# Reading the mutants of a nanobody designed against a dinitrogenase cofactor biosynthesis protein

The target was a bacterial dinitrogenase iron-molybdenum cofactor biosynthesis domain-containing protein.

Target sequence: MNKSPTSLISHISWGRMEVTNNGETYQFKDCKVWPGGAKEWDWRLTGTRHQPGIQPADIEEILAQGIEFIVLSRGMQLMLQTCPETEELLRQSGIEYYIGHTKLAVDLFNSLMKQGKKVGGIFHSTC

Starting nanobody, numbered sequentially along the chain: QVQLVESGGGLAKPGGSLRLSCVATGTIFSSSALGWYRQAPGKDRELVAEILILGFTYYADSVKGRFTISRDDAKNAVYLQMSDLKSEDTAVYYCNILRQGIPGSDLGLYEYWGQGTRVTVSS

The predicted pose of the binder on its target:
């Protein structure tokens, strides 16, 4: 049976992520991912820093995909935070979310994607 | 109010085993990521292992294949089975609970730490 568009994180190591979509593999240091799509996450565009962390502006594009679950990574050394307003936005929107270590965020994202959930993610592959 | 109590630390010989336990009160354990961290003298605290409710696990490379994390939500407990212990495993081990936020509620993300249990591995 044909399935909805998917994206899978096929590699994660320090400073490198690979996302595979329809047999095509894309390489990133930091990325945003959703069903059928991925793009580079450039912190300079929104002014994001490790503290106070991921901002609402960083995830708006992902939320626009109509996702039902989002994973937010904290980095490979847990240095990346999530701004309180970002988490509040997710809670008020009723969107399920996980915030934690990048490798667990990757595993959860892939699992939900394989289950057919509309899952998005924002990933930081270094500290 | 959440309290985490670690136990099971102590003295072991190289190649030995220990089982750490962490029991929590006053938390929503089933919605939390559970972890074990350690801090050796003069070093930063590092993540050792973490487990999600769905059974996904992460292990630091230095302990992979030797340590096993598990959870028992009915007992509000998380465990770390440590095997093939080495001198570099000597540290204070801390239980960590990262409560995820609950959509549609006032319960947001929060992190809880235990007071630690000491593990010493020496010949």

Every structure and every effect on binding described here came from computer prediction, and none was measured.

## 1. Ile102Gly

Ile102, in the nanobody's CDR3, only grazed the target's Arg91 and Tyr97. Replacing it with glycine was expected to hurt relative to the starting design. The mutant had no reliable binding pose, so the starting design stayed. Such light contacts hardly explained the loss, but glycine frees the backbone, and the branched isoleucine may have been helping the loop hold its shape.

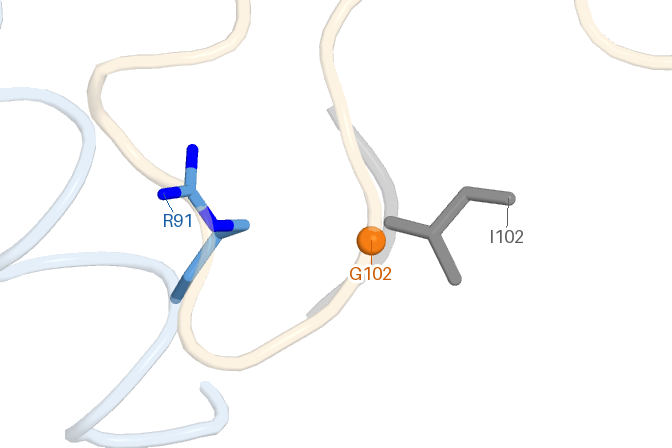
Ile102Gly near the target's Arg91, with the old side chain in gray, the new one in orange and target residues in blue. Throughout, dashed lines are the polar contacts of just the one model drawn; only those that persist from model to model count as bonds in the text.

## 2. Pro103Trp + Ser105Tyr

Both mutations put aromatic rings into CDR3. Pro103 had rested against the target's Gly94, Ile95 and Glu96, while Ser105 took part in a backbone hydrogen bond with target Arg91. The modelled interface deteriorated, and the pair was dropped. The nanobody could no longer be placed with confidence. Bulky rings may have crowded a loop that ran close to the target, although either mutation could have been responsible.

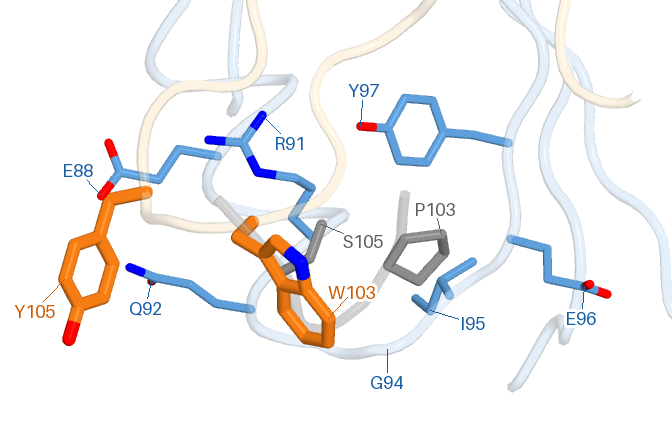
Pro103Trp + Ser105Tyr beside target residues including Arg91, Gly94, Ile95 and Glu96.

## 3. Pro103Leu

Here the nanobody's Pro103, lying against target residues Gly94 to Glu96, was changed alone. Leucine was expected to hurt, and the starting design remained the best design so far. No dependable pose emerged. Since leucine is also nonpolar, the missing ingredient was probably proline's compact ring and the restraint it places on the backbone.

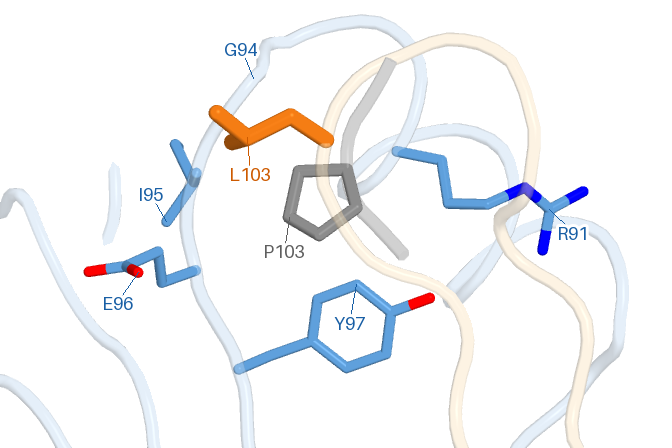
Pro103Leu with the target's Arg91 and Gly94 through Tyr97.

## 4. Glu50Trp + Ile102Asp

Glu50 in CDR2 had leaned on the target's helix residue Leu104, and Ile102 in CDR3 had brushed target Arg91 and Tyr97. With both replaced, the modelled interface deteriorated, so neither was kept. The binding arrangement became uncertain. Tryptophan may have been too large for the space by the helix, or the loop may again have missed its isoleucine. The possibility of pairing aspartate with Arg91 brought no evident rescue.

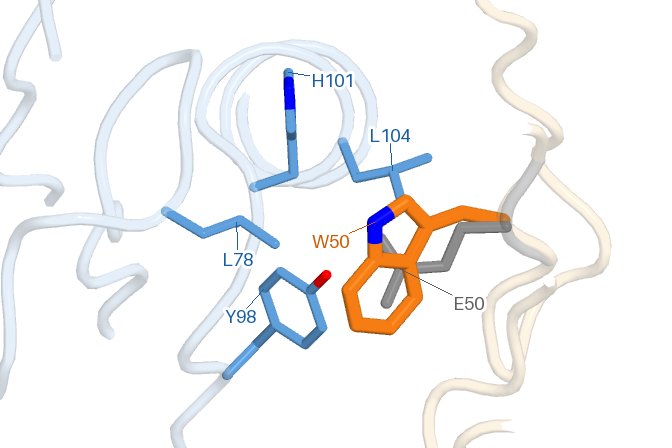
Glu50Trp among the target's Leu78, Tyr98, His101 and Leu104.

## 5. Leu98Gln

Leu98, near the start of CDR3, made only glancing contact with the target's Arg74 and Ile99. Glutamine was expected to help greatly, and this mutant became the best design so far.

Gln98 formed a hydrogen bond with target Arg74. That was the likely source of the gain, because an amide oxygen can accept a hydrogen bond from arginine, whereas leucine offers it no polar partner. Elsewhere, nanobody Asp44 gained a hydrogen bond to target Gln77, and the CDR2 residues Glu50 and Phe56 settled against target Tyr98 and Leu104, respectively. The adjustment had costs too. Nanobody Gln100 lost its packing on target Tyr98 and its hydrogen bond to the Ile99 backbone, and nanobody Gly104 lost its backbone hydrogen bond with target Arg91.

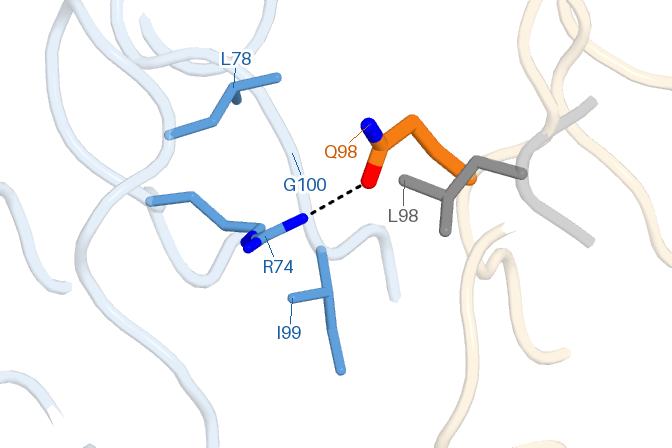
Leu98Gln with the target's Arg74, Leu78, Ile99 and Gly100.

## 6. Tyr58Ala + Gly101Val

Tyr58 in CDR2 had covered Lys103, Leu104 and Asp107 on the target helix. Gly101 in CDR3 had shared a backbone-to-backbone hydrogen bond with target Tyr97. Against the Leu98Gln design, the modelled interface deteriorated sharply, and the mutant was discarded. It had no convincing pose. Alanine removed a broad packing surface, and valine added bulk where the two backbones met, so either could plausibly have done the damage.

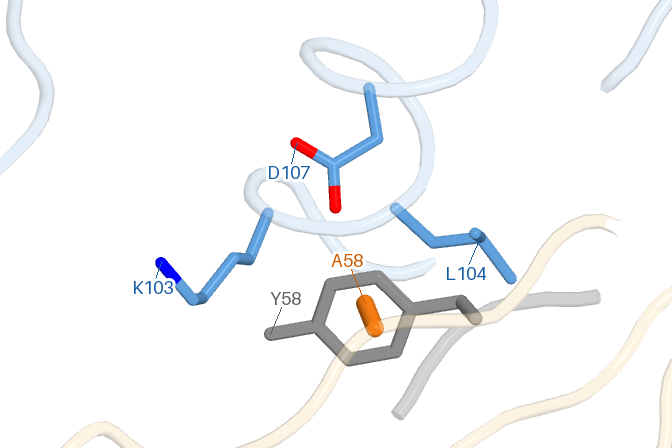
Tyr58Ala facing the target's Lys103, Leu104 and Asp107.

## 7. Ile102Gly with Gln98 in place

In the best design so far, the nanobody's Ile102 just skimmed target Glu96. Glycine was expected to hurt badly in this setting and was not adopted. Once more, no pose could be trusted. The isoleucine's slight contacts had shifted while the need for it persisted, which supported a role in shaping CDR3.

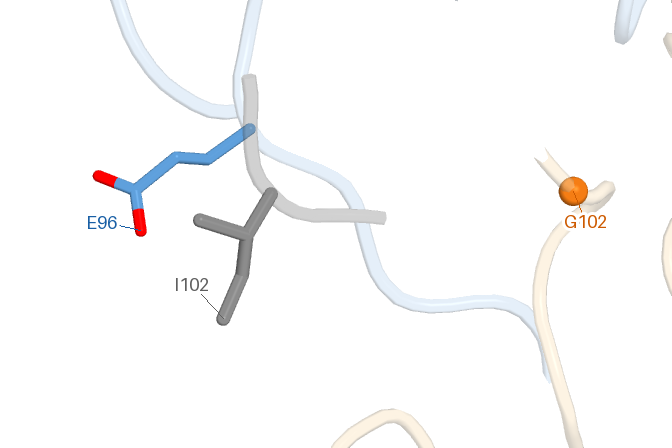
Ile102Gly near the target's Glu96.

## 8. Gly104Pro + Tyr110Gly

Neither of these CDR3 residues had a lasting contact with the target in the best design so far. The modelled interface improved, and both mutations were carried forward alongside Leu98Gln.

Pro104 lay against target Gly94, Ile95, Glu96 and Tyr97, while its neighbour Pro103 let go of Gly94 and Glu96. Nanobody Gln100 recovered its packing on target Tyr98 and its hydrogen bond to the Ile99 backbone, and nanobody Ile102 reached target Phe69. Gly110 stayed clear of the target. Proline may have stiffened the loop in a useful shape, but glycine could also have relieved strain further along, and the two were not tested separately.

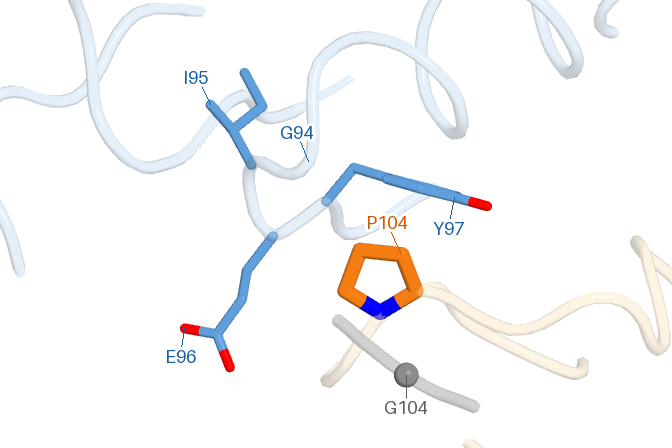
Gly104Pro alongside the target's Gly94, Ile95, Glu96 and Tyr97.

## 9. Gly101Phe + Pro103Tyr

In CDR3, Gly101 still paired its backbone with that of target Tyr97, and Pro103 now only brushed target Glu96. These aromatic replacements were expected to hurt severely, leaving mutant 8 as the best design so far. The complex had no well-defined pose. A ring at 101 may have obstructed the backbone pairing, as was suspected for valine, although losing Pro103 had already been harmful by itself.

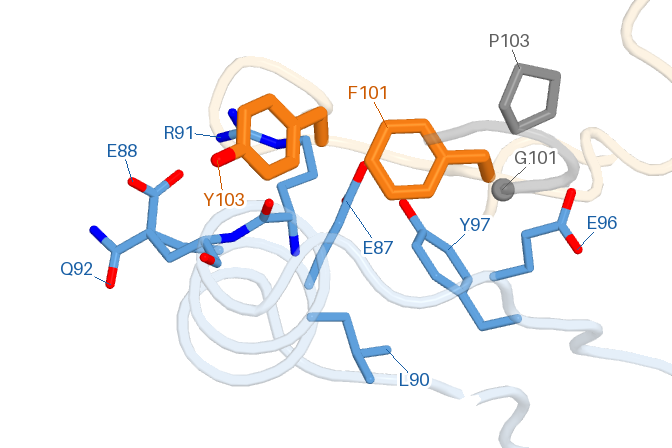
Gly101Phe + Pro103Tyr with target residues including Glu87, Arg91, Glu96 and Tyr97.

## 10. Gln98Trp + Pro104Lys

This mutant replaced CDR3's Gln98, the hydrogen-bond partner of target Arg74, and Pro104, which sat against target Gly94 to Tyr97. A steep deterioration of the modelled interface followed, and both earlier residues were retained. No credible pose was found. Tryptophan lacks glutamine's acceptor oxygen and lysine lacks proline's rigidity, so two useful features were probably lost together.

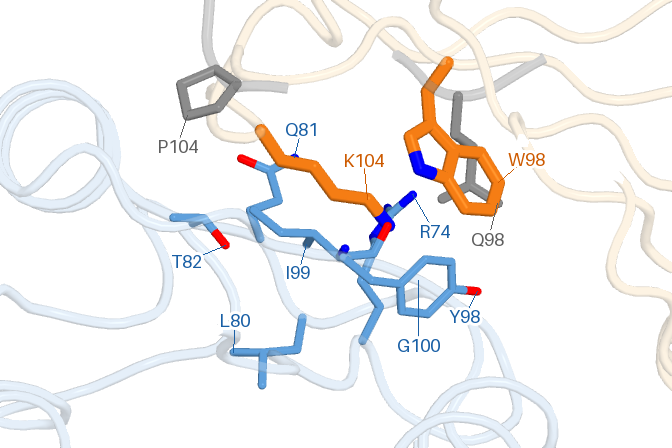
Gln98Trp + Pro104Lys with target residues including Arg74, Thr82, Tyr98 and Ile99.

## 11. Leu52Met + Phe56Tyr

These were conservative changes in CDR2. Leu52 had touched the target's Tyr98 and Leu108, and Phe56 had spread across its Leu104, Asp107, Leu108 and Ser111. The pair was expected to hurt, and mutant 8 stayed in place.

Met52 kept Tyr98 but lost Leu108. Tyr56 kept Leu108 and Ser111 and formed a hydrogen bond with target Gln115, but left Leu104 and Asp107. New packing also appeared between nanobody Leu47 and target Leu104, nanobody Gln98 and target Ile99, and nanobody Pro104 and target Arg91. These gains apparently did not repay the poorer fit of CDR2 against the helix.

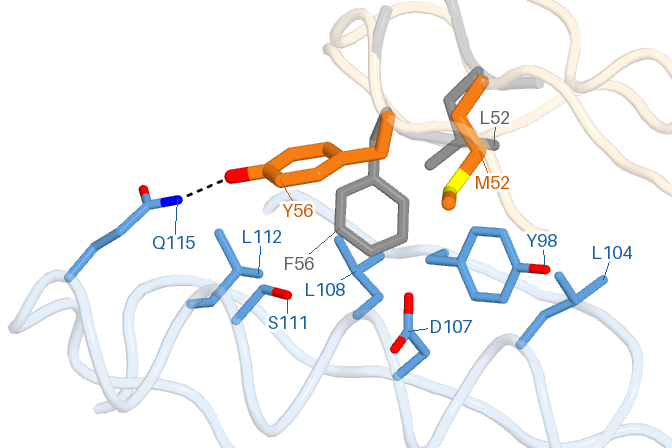
Leu52Met + Phe56Tyr with target residues including Tyr98, Leu104, Leu108, Ser111 and Gln115.

## 12. Pro103Arg

The nanobody's Pro103 lay at the margin of the interface, in faint contact with target Glu96. With arginine there, the modelled interface deteriorated, so proline was kept.

Arg103 formed no salt bridge with Glu96, nor any other persistent target contact. Nanobody Gln100 lost its hold on target Tyr98 and the Ile99 backbone, nanobody Ile102 left target Phe69, and nanobody Arg99 came close to the similarly charged target Arg74. The nanobody's Ala33 and Leu52 did gain packing on target Tyr98 and Leu104, respectively. Changes so far from the mutation suggested that Pro103 organized the loop, consistent with the other replacements at this position.

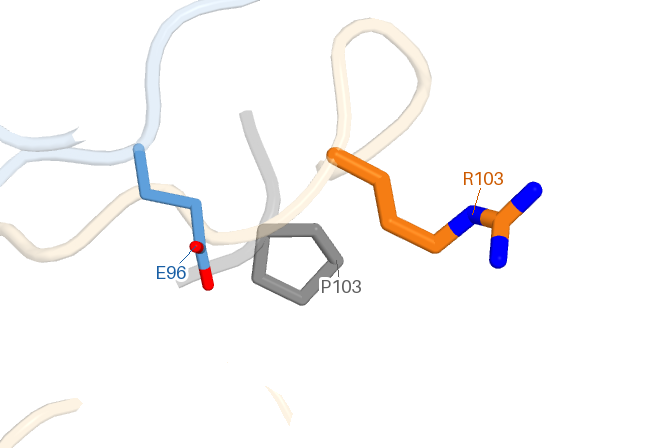
Pro103Arg near the target's Glu96.

## 13. Phe29Ser + Leu54Thr

Phe29 in CDR1 and Leu54 in CDR2 had no stable contact with the target. Exchanging them for small polar residues was expected to help, and this mutant became the best design so far.

Neither Ser29 nor Thr54 engaged the target. Meanwhile, nanobody Asp44 lost its hydrogen bond to target Gln77, and nanobody Pro104 moved off target Tyr97. The contacts therefore did not explain the gain. An indirect effect on loop shape was possible, but it could not be assigned to either mutation.

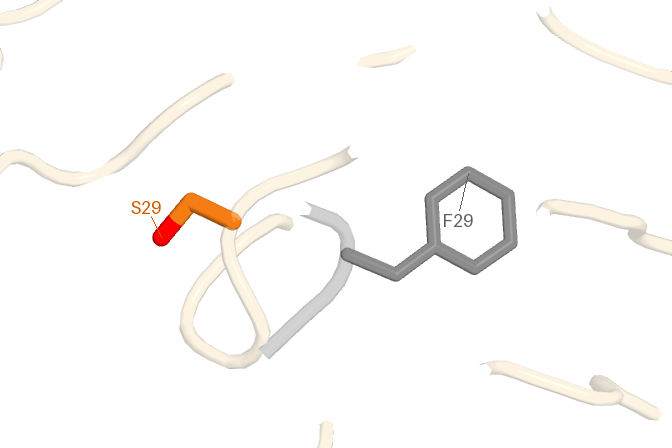
Phe29Ser, with no target residue close enough to be drawn.

## 14. Phe56Arg + Leu107Ala

Phe56 in CDR2 had lain across the target's Leu104, Asp107, Leu108 and Ser111, while Leu107 in CDR3 scarcely reached target Arg91. Compared with mutant 13, the modelled interface deteriorated drastically, and the pair was set aside. The nanobody's position was left unresolved. Arginine might in principle have paired with target Asp107, but a flexible, charged chain was probably a poor cover for the helix leucines. Shortening the nanobody's Leu107 may also have contributed.

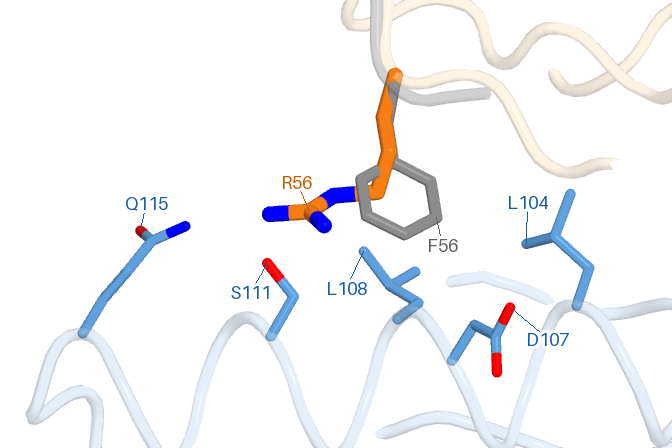
Phe56Arg facing the target's Leu104, Asp107, Leu108, Ser111 and Gln115.

## 15. Phe56Met + Ile102Gly

Nanobody Phe56 occupied that same helix patch, and nanobody Ile102 now rested on target Tyr97. The combination was expected to hurt a great deal, so mutant 13 remained the best design so far. There was no reliable pose to inspect. Methionine lacks phenylalanine's flat face, but Ile102Gly had been harmful alone and could have accounted for the whole result.

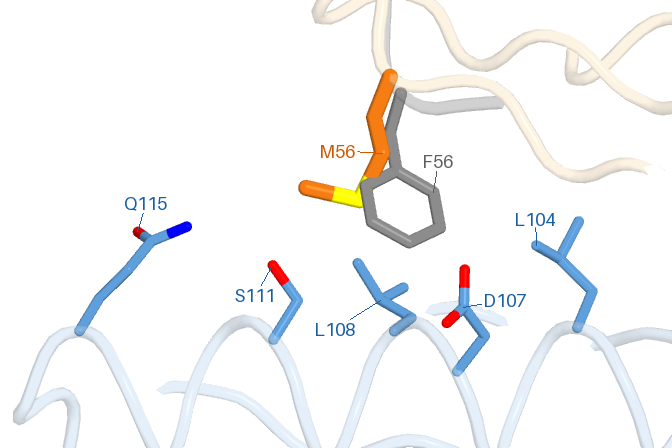
Phe56Met facing the target's Leu104, Asp107, Leu108, Ser111 and Gln115.

## 16. Glu50Met + Tyr58Asp

In CDR2, Glu50 had made a hydrogen bond with target Tyr98 and touched target Leu104, while Tyr58 lay over target Lys103, Leu104 and Asp107. The modelled interface deteriorated, and neither mutation was taken forward.

The nanobody adopted a different pose. Met50 packed against target Tyr98 and Leu108, and Asp58 touched Leu108 and formed hydrogen bonds with target Ser111 and Gln115. Losing the glutamate's hydrogen bond and the tyrosine's ring probably let CDR2 slip along the helix, where the new contacts were an inadequate substitute.

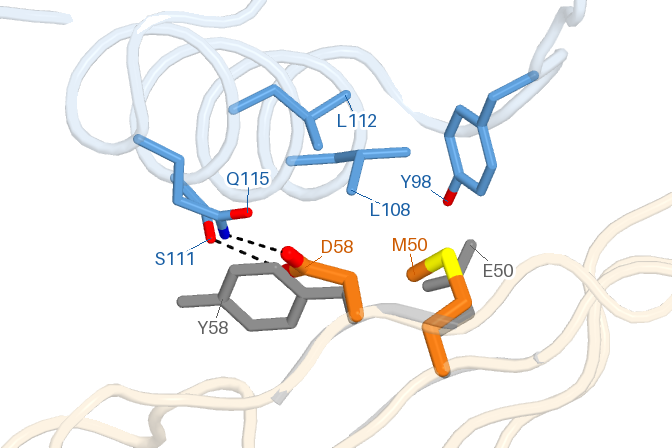
Glu50Met + Tyr58Asp with the target's Tyr98, Leu108, Ser111, Leu112 and Gln115.

## 17. Ala33Val + Gln98Glu

Ala33 in CDR1 had lightly touched target Tyr98, and Gln98 in CDR3 had held its hydrogen bond to target Arg74. This pair was expected to hurt substantially and was not kept. No trustworthy pose remained, even though glutamate looked like a natural partner for arginine. Nanobody Glu111 already formed a salt bridge with Arg74, so another acid nearby may have been unfavorable. Alternatively, valine may have crowded target Tyr98.

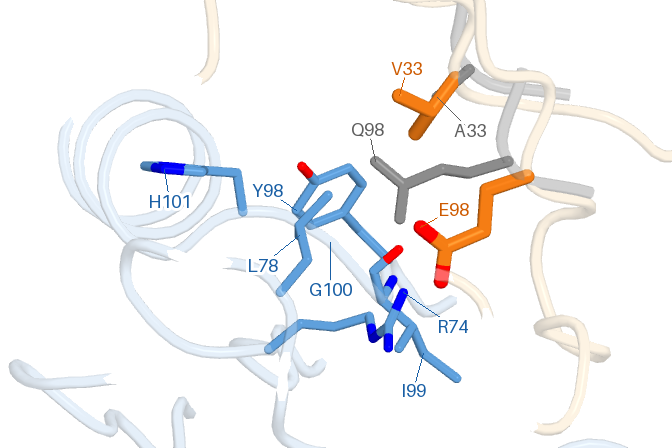
Ala33Val + Gln98Glu with target residues including Arg74, Tyr98 and Ile99.

## The final design and what this target wants

The best design overall was mutant 13, carrying Phe29Ser + Leu54Thr + Leu98Gln + Gly104Pro + Tyr110Gly. Its modelled interface was confidently predicted and greatly improved over the start.

Final sequence: QVQLVESGGGLAKPGGSLRLSCVATGTISSSSALGWYRQAPGKDRELVAEILITGFTYYADSVKGRFTISRDDAKNAVYLQMSDLKSEDTAVYYCNIQRQGIPPSDLGLGEYWGQGTRVTVSS

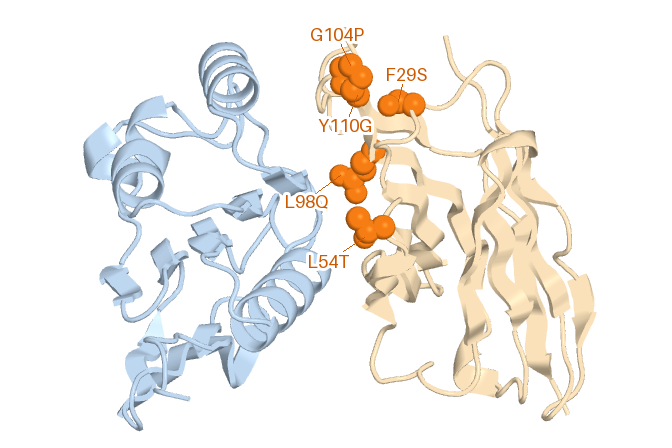
The whole final complex, with the target in pale blue, the nanobody in pale orange and side chains that differ from the start as orange spheres.

At the target's Arg74, the predictions favored a neutral hydrogen-bond acceptor, Gln98, alongside the salt bridge from nanobody Glu111. Leu98Gln was the only gain traceable to a single mutation.

On the target helix from Lys103 to Ser111 and the adjacent Tyr98, they favored the original CDR2 surface: aromatic Phe56 and Tyr58, aliphatic Leu52, and Glu50 for its hydrogen bond. The framework residues Tyr37, Leu47 and Trp113 added nonpolar cover around target Leu78 and His101, though they were never varied.

Along target Tyr97 to Ile99 and around Arg91, they favored a closely fitting, restrained CDR3, with hydrogen bonds from Gln100, no side chain at 101, isoleucine at 102 and proline at 103. Proline at 104 was favored together with Gly110, possibly for loop shape, since it had no firm contact in the final model.

The predictions argued against bulky residues in this stretch of CDR3, glycine at 102, and trading CDR2's helix packing for hydrogen bonds to target Gln115. Most of these changes came in pairs, so the firmest warnings were against disturbing Ile102 and Pro103, which mattered even when they hardly met the target.